Refining an antibody Fv against an archaeal LysR regulator

The target is a LysR family transcriptional regulator from Archaea.

Target sequence: MKLKPKFKLWLEMDGKPIIGEGKADLLMEIYETGSLSAAARNLNISYRHAHEMVSELNERCGMEIIATEVGGASGGGTRLTKKGRKLVESYLAMKDGLENWLESQTI

Starting Fv, numbered sequentially along each chain: VH: QVQLVQSGAEVKKPGASVKVSCKASGYTFTVFAITWVRQAPGQGLEWMGWIYAAEDDTNYAQRLQGRVTMTTDTSTSTAYMELRSLRSDDTAVYYCARLQVRLSDSGEVQPPPWGQGTLVTVSS VL: DIQMTQSPSSLSASVGDRVTITCRASQSIGKFLNWYQQKPGKAPKLLISAASRLASGVPSRFSGSGSGTDFTLTISSLQPDDFATYYCQQASFSTATFGQGTKLEIK

Co-folded model of the target and the binder:
């Protein structure tokens, strides 16, 4: 029997969950598409659920992680703020480090 | 229709500077980064850096740090790349691009828009 | 900056051949890797995003795979239109570095 270890990673602030795999995936899709609705569609979640996730993230961080841009003729969009990009980058770097460590292990 | 239109070709002497413009249309300029990429004759693509207009946030390739400055003018939806202290090996075609992927209404990956390229020649 | 190393640097092949090009990142980039095709005098054209996601209008003979540090572009049956230079490109938040390219030639 060969067992492959797995993990779940989330980051907390003041005892509250801030970002785990689900929110990181959503932020990545927002980054790529520039659209919350497209991001939700790509992740097979409702727009309402995606909106709740980003609202919770902004609230718990006490800062804008995601911002809405108002557009003229081209319409608006959704982007990660600089702090939002750094948050996702930190999460992904930590996740990659743990994945690499686990690949060197045998159970 | 998304378009990126660049300024025309330039000829420069070593030690000078060049500033290439990239005017964007057909999308919300402040939502995405503009990435600058160059290609010397017969060589591969070299990432130079990117800029986000909304926060005036930049990141430059380590090799170009100190010689490159990227800026935007959001009122004209135009990005600029300035390369200083030019050398002959800076001769290249300079591209701007919006490399972040978008999906169509049917969920298909849209090709990222690239500018037409700007030839910068550095010769004595 | 993350270094992207392609192999081979050049390749000669005949129409109908199966072609494989590899790309290695100097550190894990997850699935944030794109493949581009470039013909002389033209801007690069996106073939594959997110390691394996075919871009609109790209023939199904192109496929991509991999995650982490090791990625592969495969052309299952080479066509005359496929003779070009191919680049992998890191699509992470911090940098957008390209591999050095693979020139695919007839023969």
């Amino acid at each position: 029997m060969k067992l492959k270890p797995k993990f779940k990673l989330w980051l907390e602030m003041d005892g509250k969950p801030i970002i785990g795999e689900g929110k990181a995936d959503l932020l990545m899709e927002i980054y790529e598409t520039g659209s919350l609705s497209a991001a939700a569609r790509n992740l097979n979640i409702s727009y309402r659920h995606a909106h709740e996730m980003v609202s919770e993230l902004n609230e718990r961080c006490g800062m804008e992680i995601i911002a809405t841009e108002v557009g003229g003729a081209s319409g608006g969009g959704t982007r990660l703020t600089k702090k939002g990009r750094k948050l996702v980058e930190s999460y992904l770097a930590m996740k990659d480090g743990l994945e690499n460590w686990l690949e060197s292990q045998t159970i | 229709q998304v378009q990126l239109v660049q300024s025309g070709a330039e000829v420069k002497k070593p030690g000078a500077s060049v500033k290439v413009s990239c005017k964007a249309s057909g999308y919300t300029f402040t939502v995405f980064a503009i990435t600058w990429v160059r290609q010397a004759p017969g060589q591969g693509l070299e990432w130079m850096g990117w800029i986000y207009a909304a926060e005036d946030d930049t990141n430059y390739a380590q090799r170009l740090q100190g010689r490159v400055t990227m800026t935007t003018d959001t009122s004209t939806s135009t990005a600029y790349m300035e390369l200083r202290s030019l050398r002959s090996d800076d001769t290249a075609v300079y591209y701007c691009a919006r490399l972040q992927v978008r999906l169509s209404d049917s969920g298909e990956v849209q090709p990222p828009p690239w500018g037409q390229g700007t030839l910068v020649t550095v010769s004595s | 900056d993350i270094q992207m190393t392609q192999s081979p640097s050049s390749l000669s092949a005949s129409v109908g051949d199966r072609v494989t090009i590899t790309c290695r990142a100097s550190q894990s980039i997850g699935k944030f890797l794109n493949w581009y095709q470039q013909k002389p005098g033209k801007a690069p054209k996106l073939l594959i995003s997110a390691a394996s996601r075919l871009a609109s209008g790209v023939p199904s003979r192109f496929s991509g795979s991999g995650s982490g540090t090791d990625f592969t572009l495969t052309i299952s049956s080479l066509q005359p239109d496929d003779f070009a230079t191919y680049y992998c490109q890191q699509a992470s938040f911090s940098t957008a570095t390209f591999g050095q390219g693979t020139k695919l030639e007839i023969k």

All structures and binding effects described here are computed, not measured.

The first candidate changes VH glycine 26 to asparagine and threonine 28 to glutamate in CDR-H1. Gly26 grazes target Ser74, and Thr28 hydrogen-bonds to the backbone of target Gly75. Predicted affinity is about the same, so the starting design remains the incumbent. Asn26 finds no steady partner, Glu28 only brushes the target, and VH Thr30 loses its hydrogen bond to target Glu69. The lost bonds may contribute little.

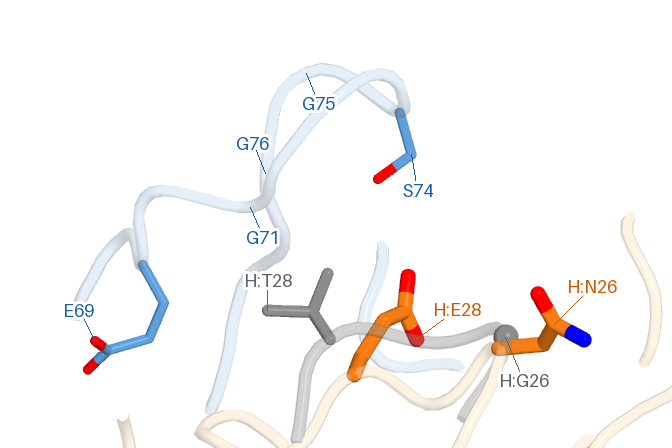
VH glycine 26 to asparagine and threonine 28 to glutamate, with old side chains gray, new ones orange, and target residues including Ser74 and Gly75 blue. The close-ups each come from a single predicted structure, whose polar contacts are dashed; some don't hold up in repeat predictions, and the text doesn't count them.

In CDR-H2, VH aspartate 57 to asparagine replaces a residue that forms salt bridges with target Lys82 and Arg85. This candidate is predicted to bind worse and is dropped. Asn57 keeps only a hydrogen bond to Arg85. Since the two side chains are nearly the same size, the missing negative charge is the likely cause.

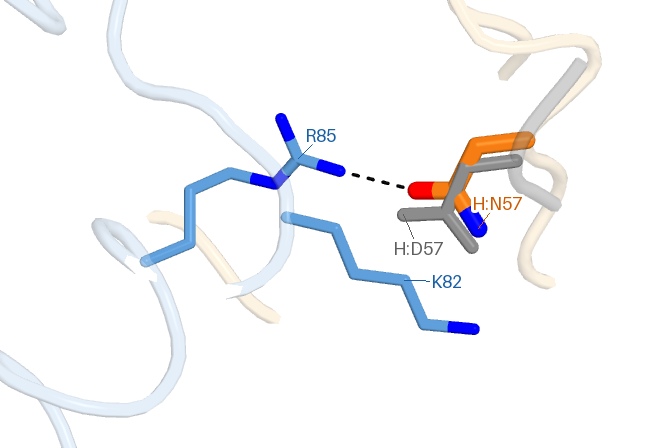
VH aspartate 57 to asparagine, beside target Lys82 and Arg85.

Nearby, VH glutamate 55 to aspartate shortens an acid that pairs with target Arg79 and Arg85, bonds to the Lys82 backbone and rests against Arg79, Thr81 and Lys82. Predicted affinity increases, making this the incumbent. Asp55 gives up the packing but keeps the salt bridges and hydrogen bond, while VH Arg102 gains a bond to the backbone of target Thr33. A shorter acid may make the same polar contacts with less flexibility to surrender.

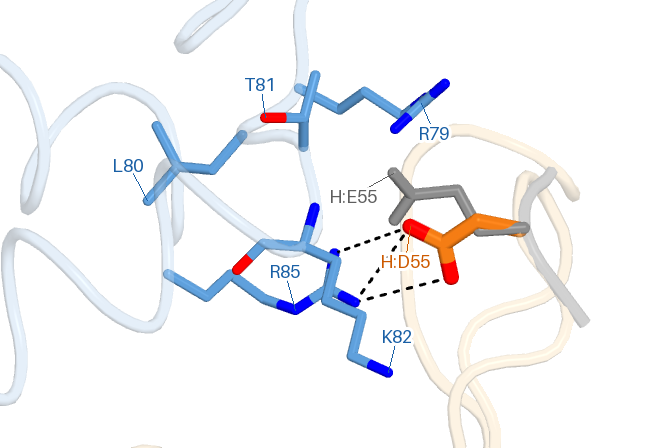
VH glutamate 55 to aspartate, with target Arg79, Lys82 and Arg85.

VH tyrosine 27 to glycine removes a CDR-H1 side chain from a position that only skims target Ser74. The result is a predicted loss, and tyrosine stays. Gly27 skims Ser74 too, but contacts shift elsewhere: VH Tyr52 and Arg102 lose hydrogen bonds, while VL Arg53 gains a salt bridge to target Glu29. The ring may support the loop's shape, which flexible glycine would loosen.

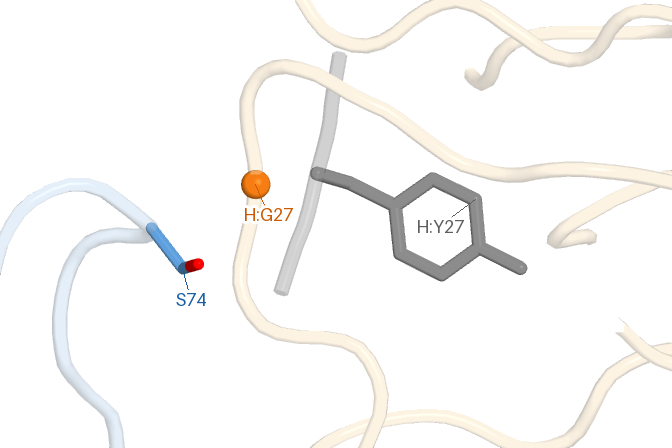
VH tyrosine 27 to glycine, near target Ser74.

A CDR-H3 candidate combines VH arginine 102 to valine with leucine 103 to asparagine. Arg102 lies against target Thr33 and bonds to its backbone, while Leu103 lightly contacts target Glu29, Thr33 and Asn42. Predicted binding hardly moves, and the incumbent stands. Val102 keeps the packing and Asn103 hydrogen-bonds to Asn42, so gains and losses may cancel.

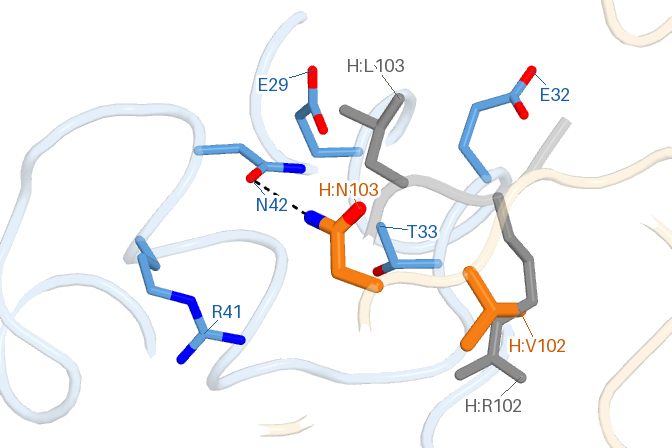
VH arginine 102 to valine and leucine 103 to asparagine, with target Thr33 and Asn42.

Next, VH threonine 30 to serine accompanies VL phenylalanine 93 to tyrosine. Thr30 bonds to target Glu69, while Phe93, in CDR-L3, nestles among target Met28, Tyr31, Leu80, Arg85, Val88 and Glu89. The pair is predicted to impair binding and is discarded. Ser30 preserves its contacts, but Tyr93 loses Leu80 and Arg85, and VH Tyr52 loses its bond to target Tyr31. An added hydroxyl may suit this largely nonpolar patch poorly, though neither substitution is tested alone.

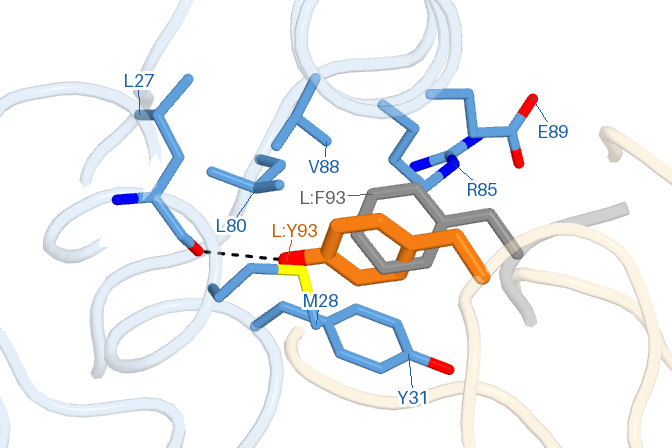
VL phenylalanine 93 to tyrosine, among target Met28, Tyr31, Leu80 and Val88.

VL glycine 30 to leucine adds bulk where CDR-L1 just reaches target Asp96. There is little predicted change, so glycine remains. Leu30 settles against target Leu92 and Asp96, but the bond from VH Tyr52 to target Tyr31 disappears, perhaps offsetting the new packing.

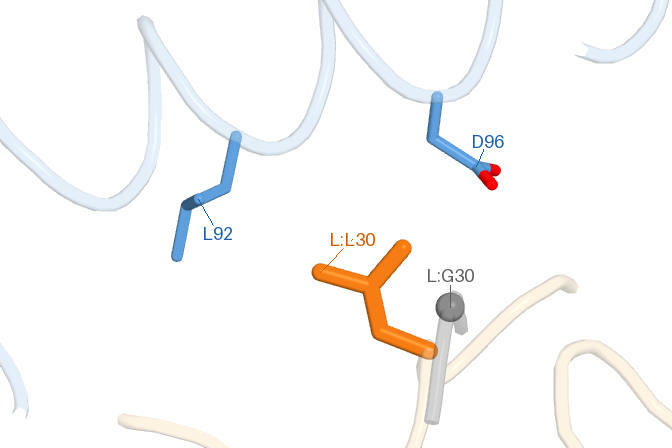
VL glycine 30 to leucine, beside target Leu92 and Asp96.

Another candidate changes VH tyrosine 27 to glutamine and tyrosine 52 to threonine. Tyr27 grazes target Ser74, whereas Tyr52, in CDR-H2, bonds to target Tyr31 and leans on both it and Arg85. The predicted loss is large, and both tyrosines stay. Gln27 makes a backbone bond to Ser74, but Thr52 scarcely reaches Arg85, and VH Thr30 and Arg102 lose hydrogen bonds. Threonine is probably too short to replace the ring, although a disturbed CDR-H1 could also contribute.

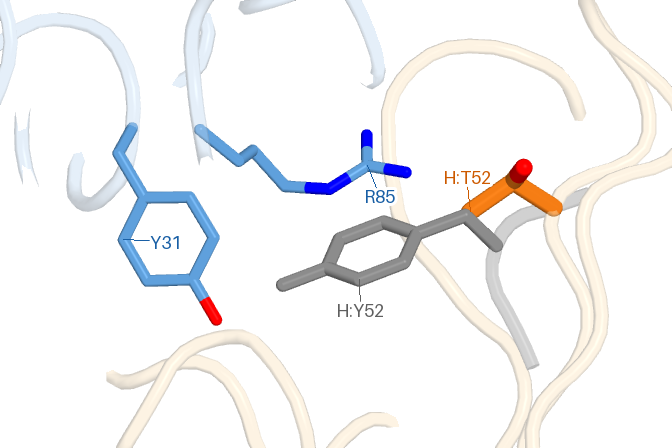
VH tyrosine 52 to threonine, with target Tyr31 and Arg85.

VH serine 106 to glycine comes with VL phenylalanine 93 to leucine. Ser106, in CDR-H3, has no lasting target contact, and Phe93 occupies the patch around target Met28 and Tyr31. This candidate is predicted to bind more tightly and becomes the incumbent. Leu93 retains target Met28, Tyr31, Arg85 and Val88 but lets go of Leu80 and Glu89. Gly106 still has no partner, and VH Arg102 loses its bond to target Thr33. Leucine may fit more comfortably, or glycine may relax CDR-H3, but the contacts do not settle it.

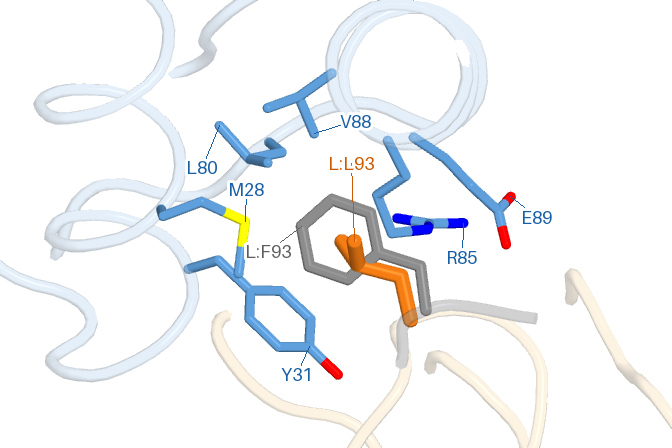
VL phenylalanine 93 to leucine, among target Met28, Tyr31, Arg85 and Val88.

VH phenylalanine 32 to tyrosine adds a hydroxyl to a CDR-H1 ring lying against target Thr33 and Gly34. Predicted affinity decreases, so phenylalanine is kept. Tyr32 trades packing against Thr33 for a bond to its backbone, and VH Tyr27 loses its backbone bond to target Ser74. The new bond may not repay the cost of stripping water from the hydroxyl.

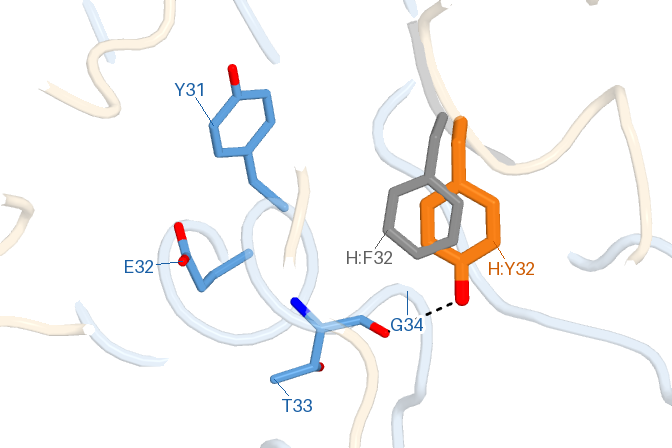
VH phenylalanine 32 to tyrosine, beside target Thr33 and Gly34.

VL leucine 93 to isoleucine moves the branch in a side chain touching target Met28, Tyr31, Arg85 and Val88. The candidate is predicted to bind about as well, and leucine stays. Ile93 keeps all of these but Val88, suggesting that the patch accepts either aliphatic shape.

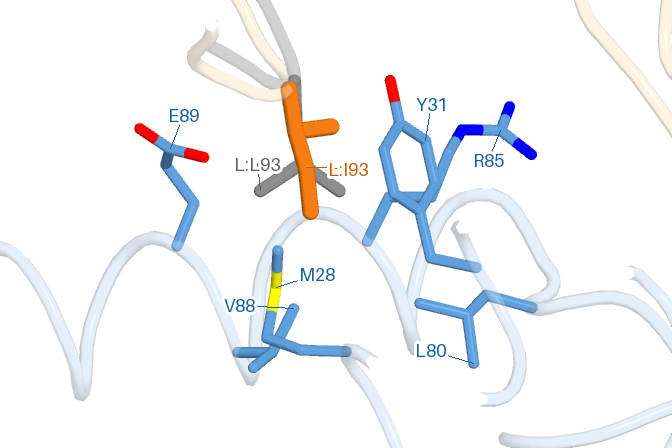
VL leucine 93 to isoleucine, with target Met28, Tyr31, Arg85 and Val88.

VH alanine 54 to glutamine lengthens a CDR-H2 residue that sits against target Arg79. It is predicted to impair binding and is set aside. Gln54 reaches target Glu69 as well as Arg79, but forms no hydrogen bond with either. Confining a flexible polar side chain without satisfying its amide may cost more than the contact returns.

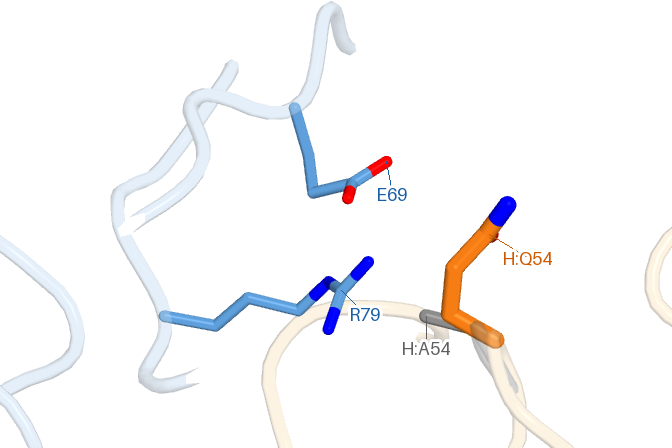
VH alanine 54 to glutamine, near target Glu69 and Arg79.

In CDR-H3, VH aspartate 105 to serine replaces an acid that forms a salt bridge with target Arg41. The outcome is a predicted gain and a new incumbent. Ser105 only brushes target Glu29, but VH Arg102 now forms salt bridges with target Glu29 and Glu32. Removing a negative charge plausibly lets the loop settle against this acidic helix.

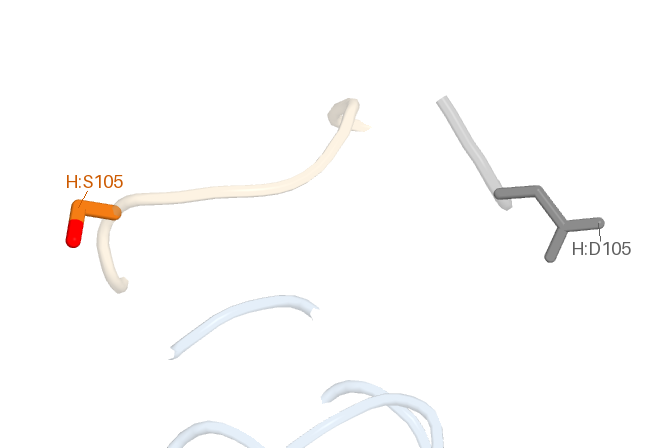
VH aspartate 105 to serine, with the old binder laid onto the new pose and no target residue close enough to draw.

VH tyrosine 27 to glutamate puts a charge on a residue whose backbone bonds to target Ser74. This candidate is predicted to bind far more weakly and is dropped. Glu27 merely grazes Ser74, and VH Arg102 loses its salt bridges to target Glu29 and Glu32. As with glycine here, the distant changes suggest that the ring helps maintain the loop and the overall pose.

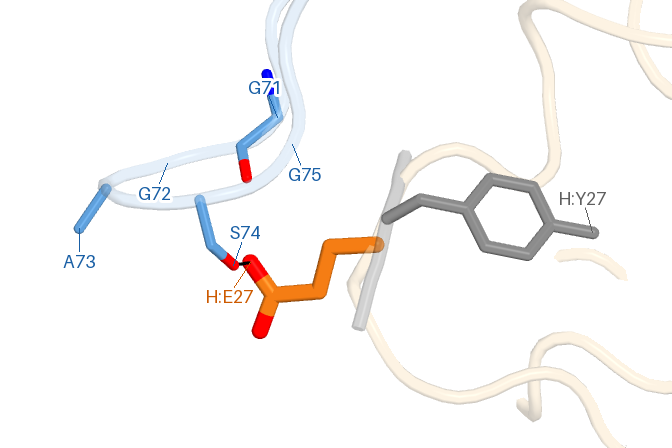
VH tyrosine 27 to glutamate near target Ser74 and Gly75, with the old binder laid onto the new pose.

VH phenylalanine 32 to leucine swaps the ring on target Thr33 and Gly34 for a branched side chain. Predicted affinity decreases, leaving the incumbent in place. Leu32 touches the same residues and VH Val31 gains packing, but VH Ser104 loses a hydrogen bond to target Glu32. Taken with the tyrosine result, this suggests a preference for a flat, fully nonpolar ring.

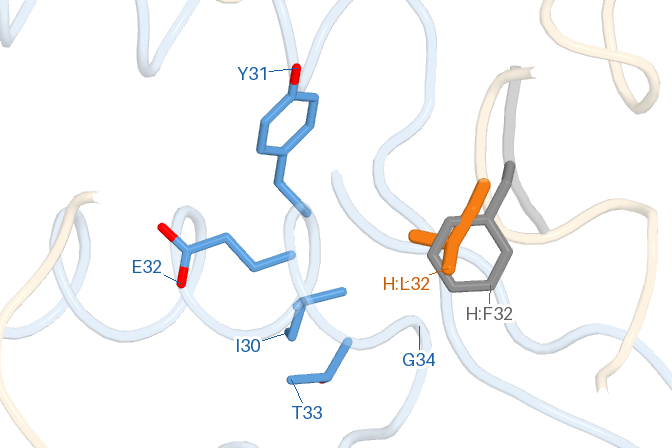
VH phenylalanine 32 to leucine, beside target Thr33 and Gly34.

VH glycine 107 to serine alters a CDR-H3 position in glancing contact with target Asn42. Predicted binding is essentially level, so glycine stays. Ser107 makes the same faint contact and probably lies too far out to matter.

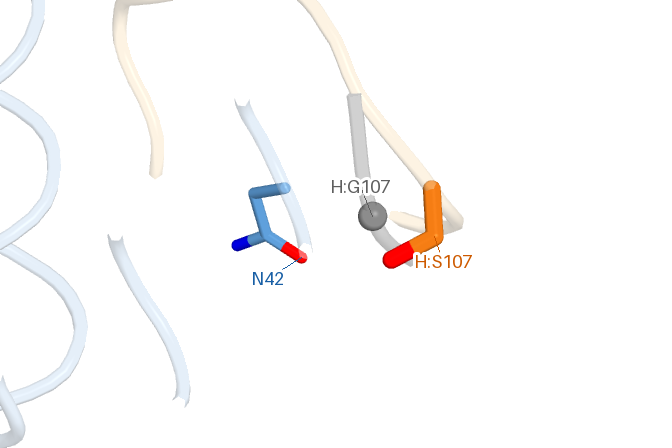
VH glycine 107 to serine, near target Asn42.

VH leucine 103 to isoleucine reshapes a residue that now rests on target Met28 and bonds through its backbone to target Glu32. Predicted affinity holds about steady, and the incumbent is retained. Ile103 keeps both interactions and adds packing against Glu32, so the two isomers appear to do much the same job.

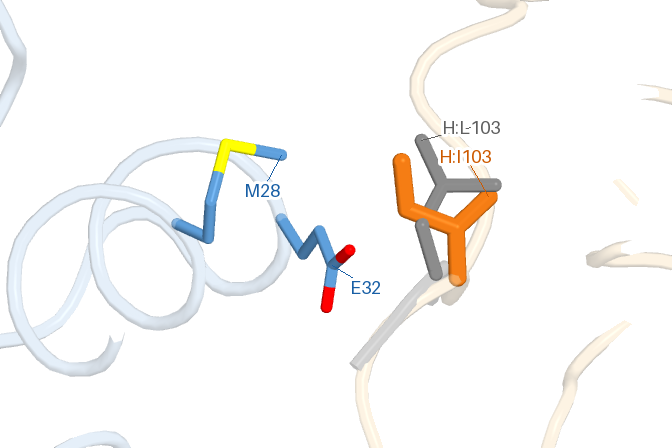
VH leucine 103 to isoleucine, with target Met28 and Glu32.

VH threonine 30 to isoleucine is paired with VL serine 28 to threonine. Thr30 bonds to and lies against target Glu69, while Ser28, in CDR-L1, bonds to target Asp96 and Asn100. The candidate is predicted to bind much as before and is not adopted. Ile30 keeps only the packing, and VL Thr28 has no steady contact. These hydrogen bonds may be worth little, or new packing of VH Val31 against target Thr78 and Arg79 may compensate.

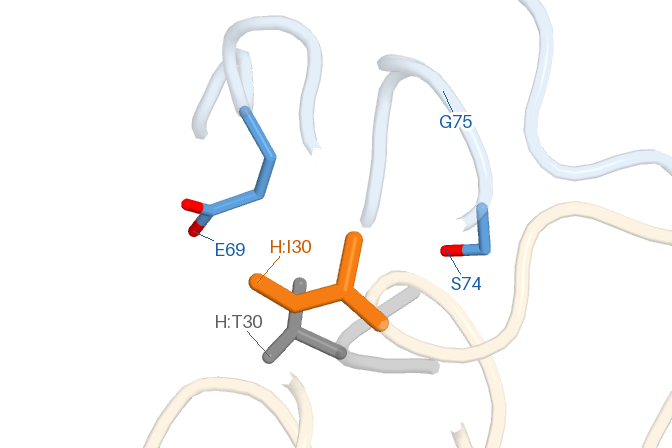
VH threonine 30 to isoleucine, near target Glu69, Ser74 and Gly75.

The best design carries VH glutamate 55 to aspartate, aspartate 105 to serine and serine 106 to glycine, plus VL phenylalanine 93 to leucine. It is predicted to bind far better than the start, with a confidently modelled interface.

Final sequence: VH: QVQLVQSGAEVKKPGASVKVSCKASGYTFTVFAITWVRQAPGQGLEWMGWIYAADDDTNYAQRLQGRVTMTTDTSTSTAYMELRSLRSDDTAVYYCARLQVRLSSGGEVQPPPWGQGTLVTVSS VL: DIQMTQSPSSLSASVGDRVTITCRASQSIGKFLNWYQQKPGKAPKLLISAASRLASGVPSRFSGSGSGTDFTLTISSLQPDDFATYYCQQASLSTATFGQGTKLEIK

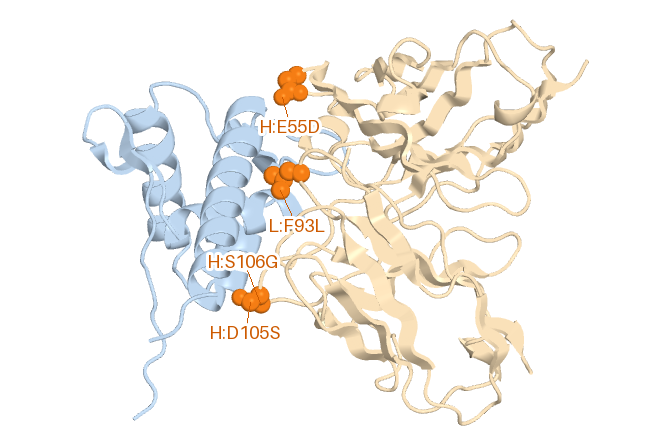
The final complex, with the target pale blue, the binder pale orange and side chains that differ from the start as orange spheres.

Against this target, the predictions favor matching two oppositely charged patches. The target's basic Arg79, Lys82 and Arg85 suit aspartates at VH 55 and 57, with a small residue at VH 54 and probably tyrosine at VH 52. Its acidic Glu29 and Glu32 suit a CDR-H3 offering Arg102, hydrogen bonds from Ser104, and neutral serine rather than aspartate at 105.

For packing, the predictions favor phenylalanine at VH 32 over target Thr33 and Gly34, and leucine or isoleucine at VL 93 and VH 103 around target Met28. VH Tyr27 is worth keeping despite its modest direct contact. The changes to avoid are removing that ring, neutralizing VH Asp57, putting a long polar side chain at VH 54, and adding a hydroxyl to the ring at VH 32 or, less certainly, VL 93. An extra contact alone is a poor guide to a predicted gain.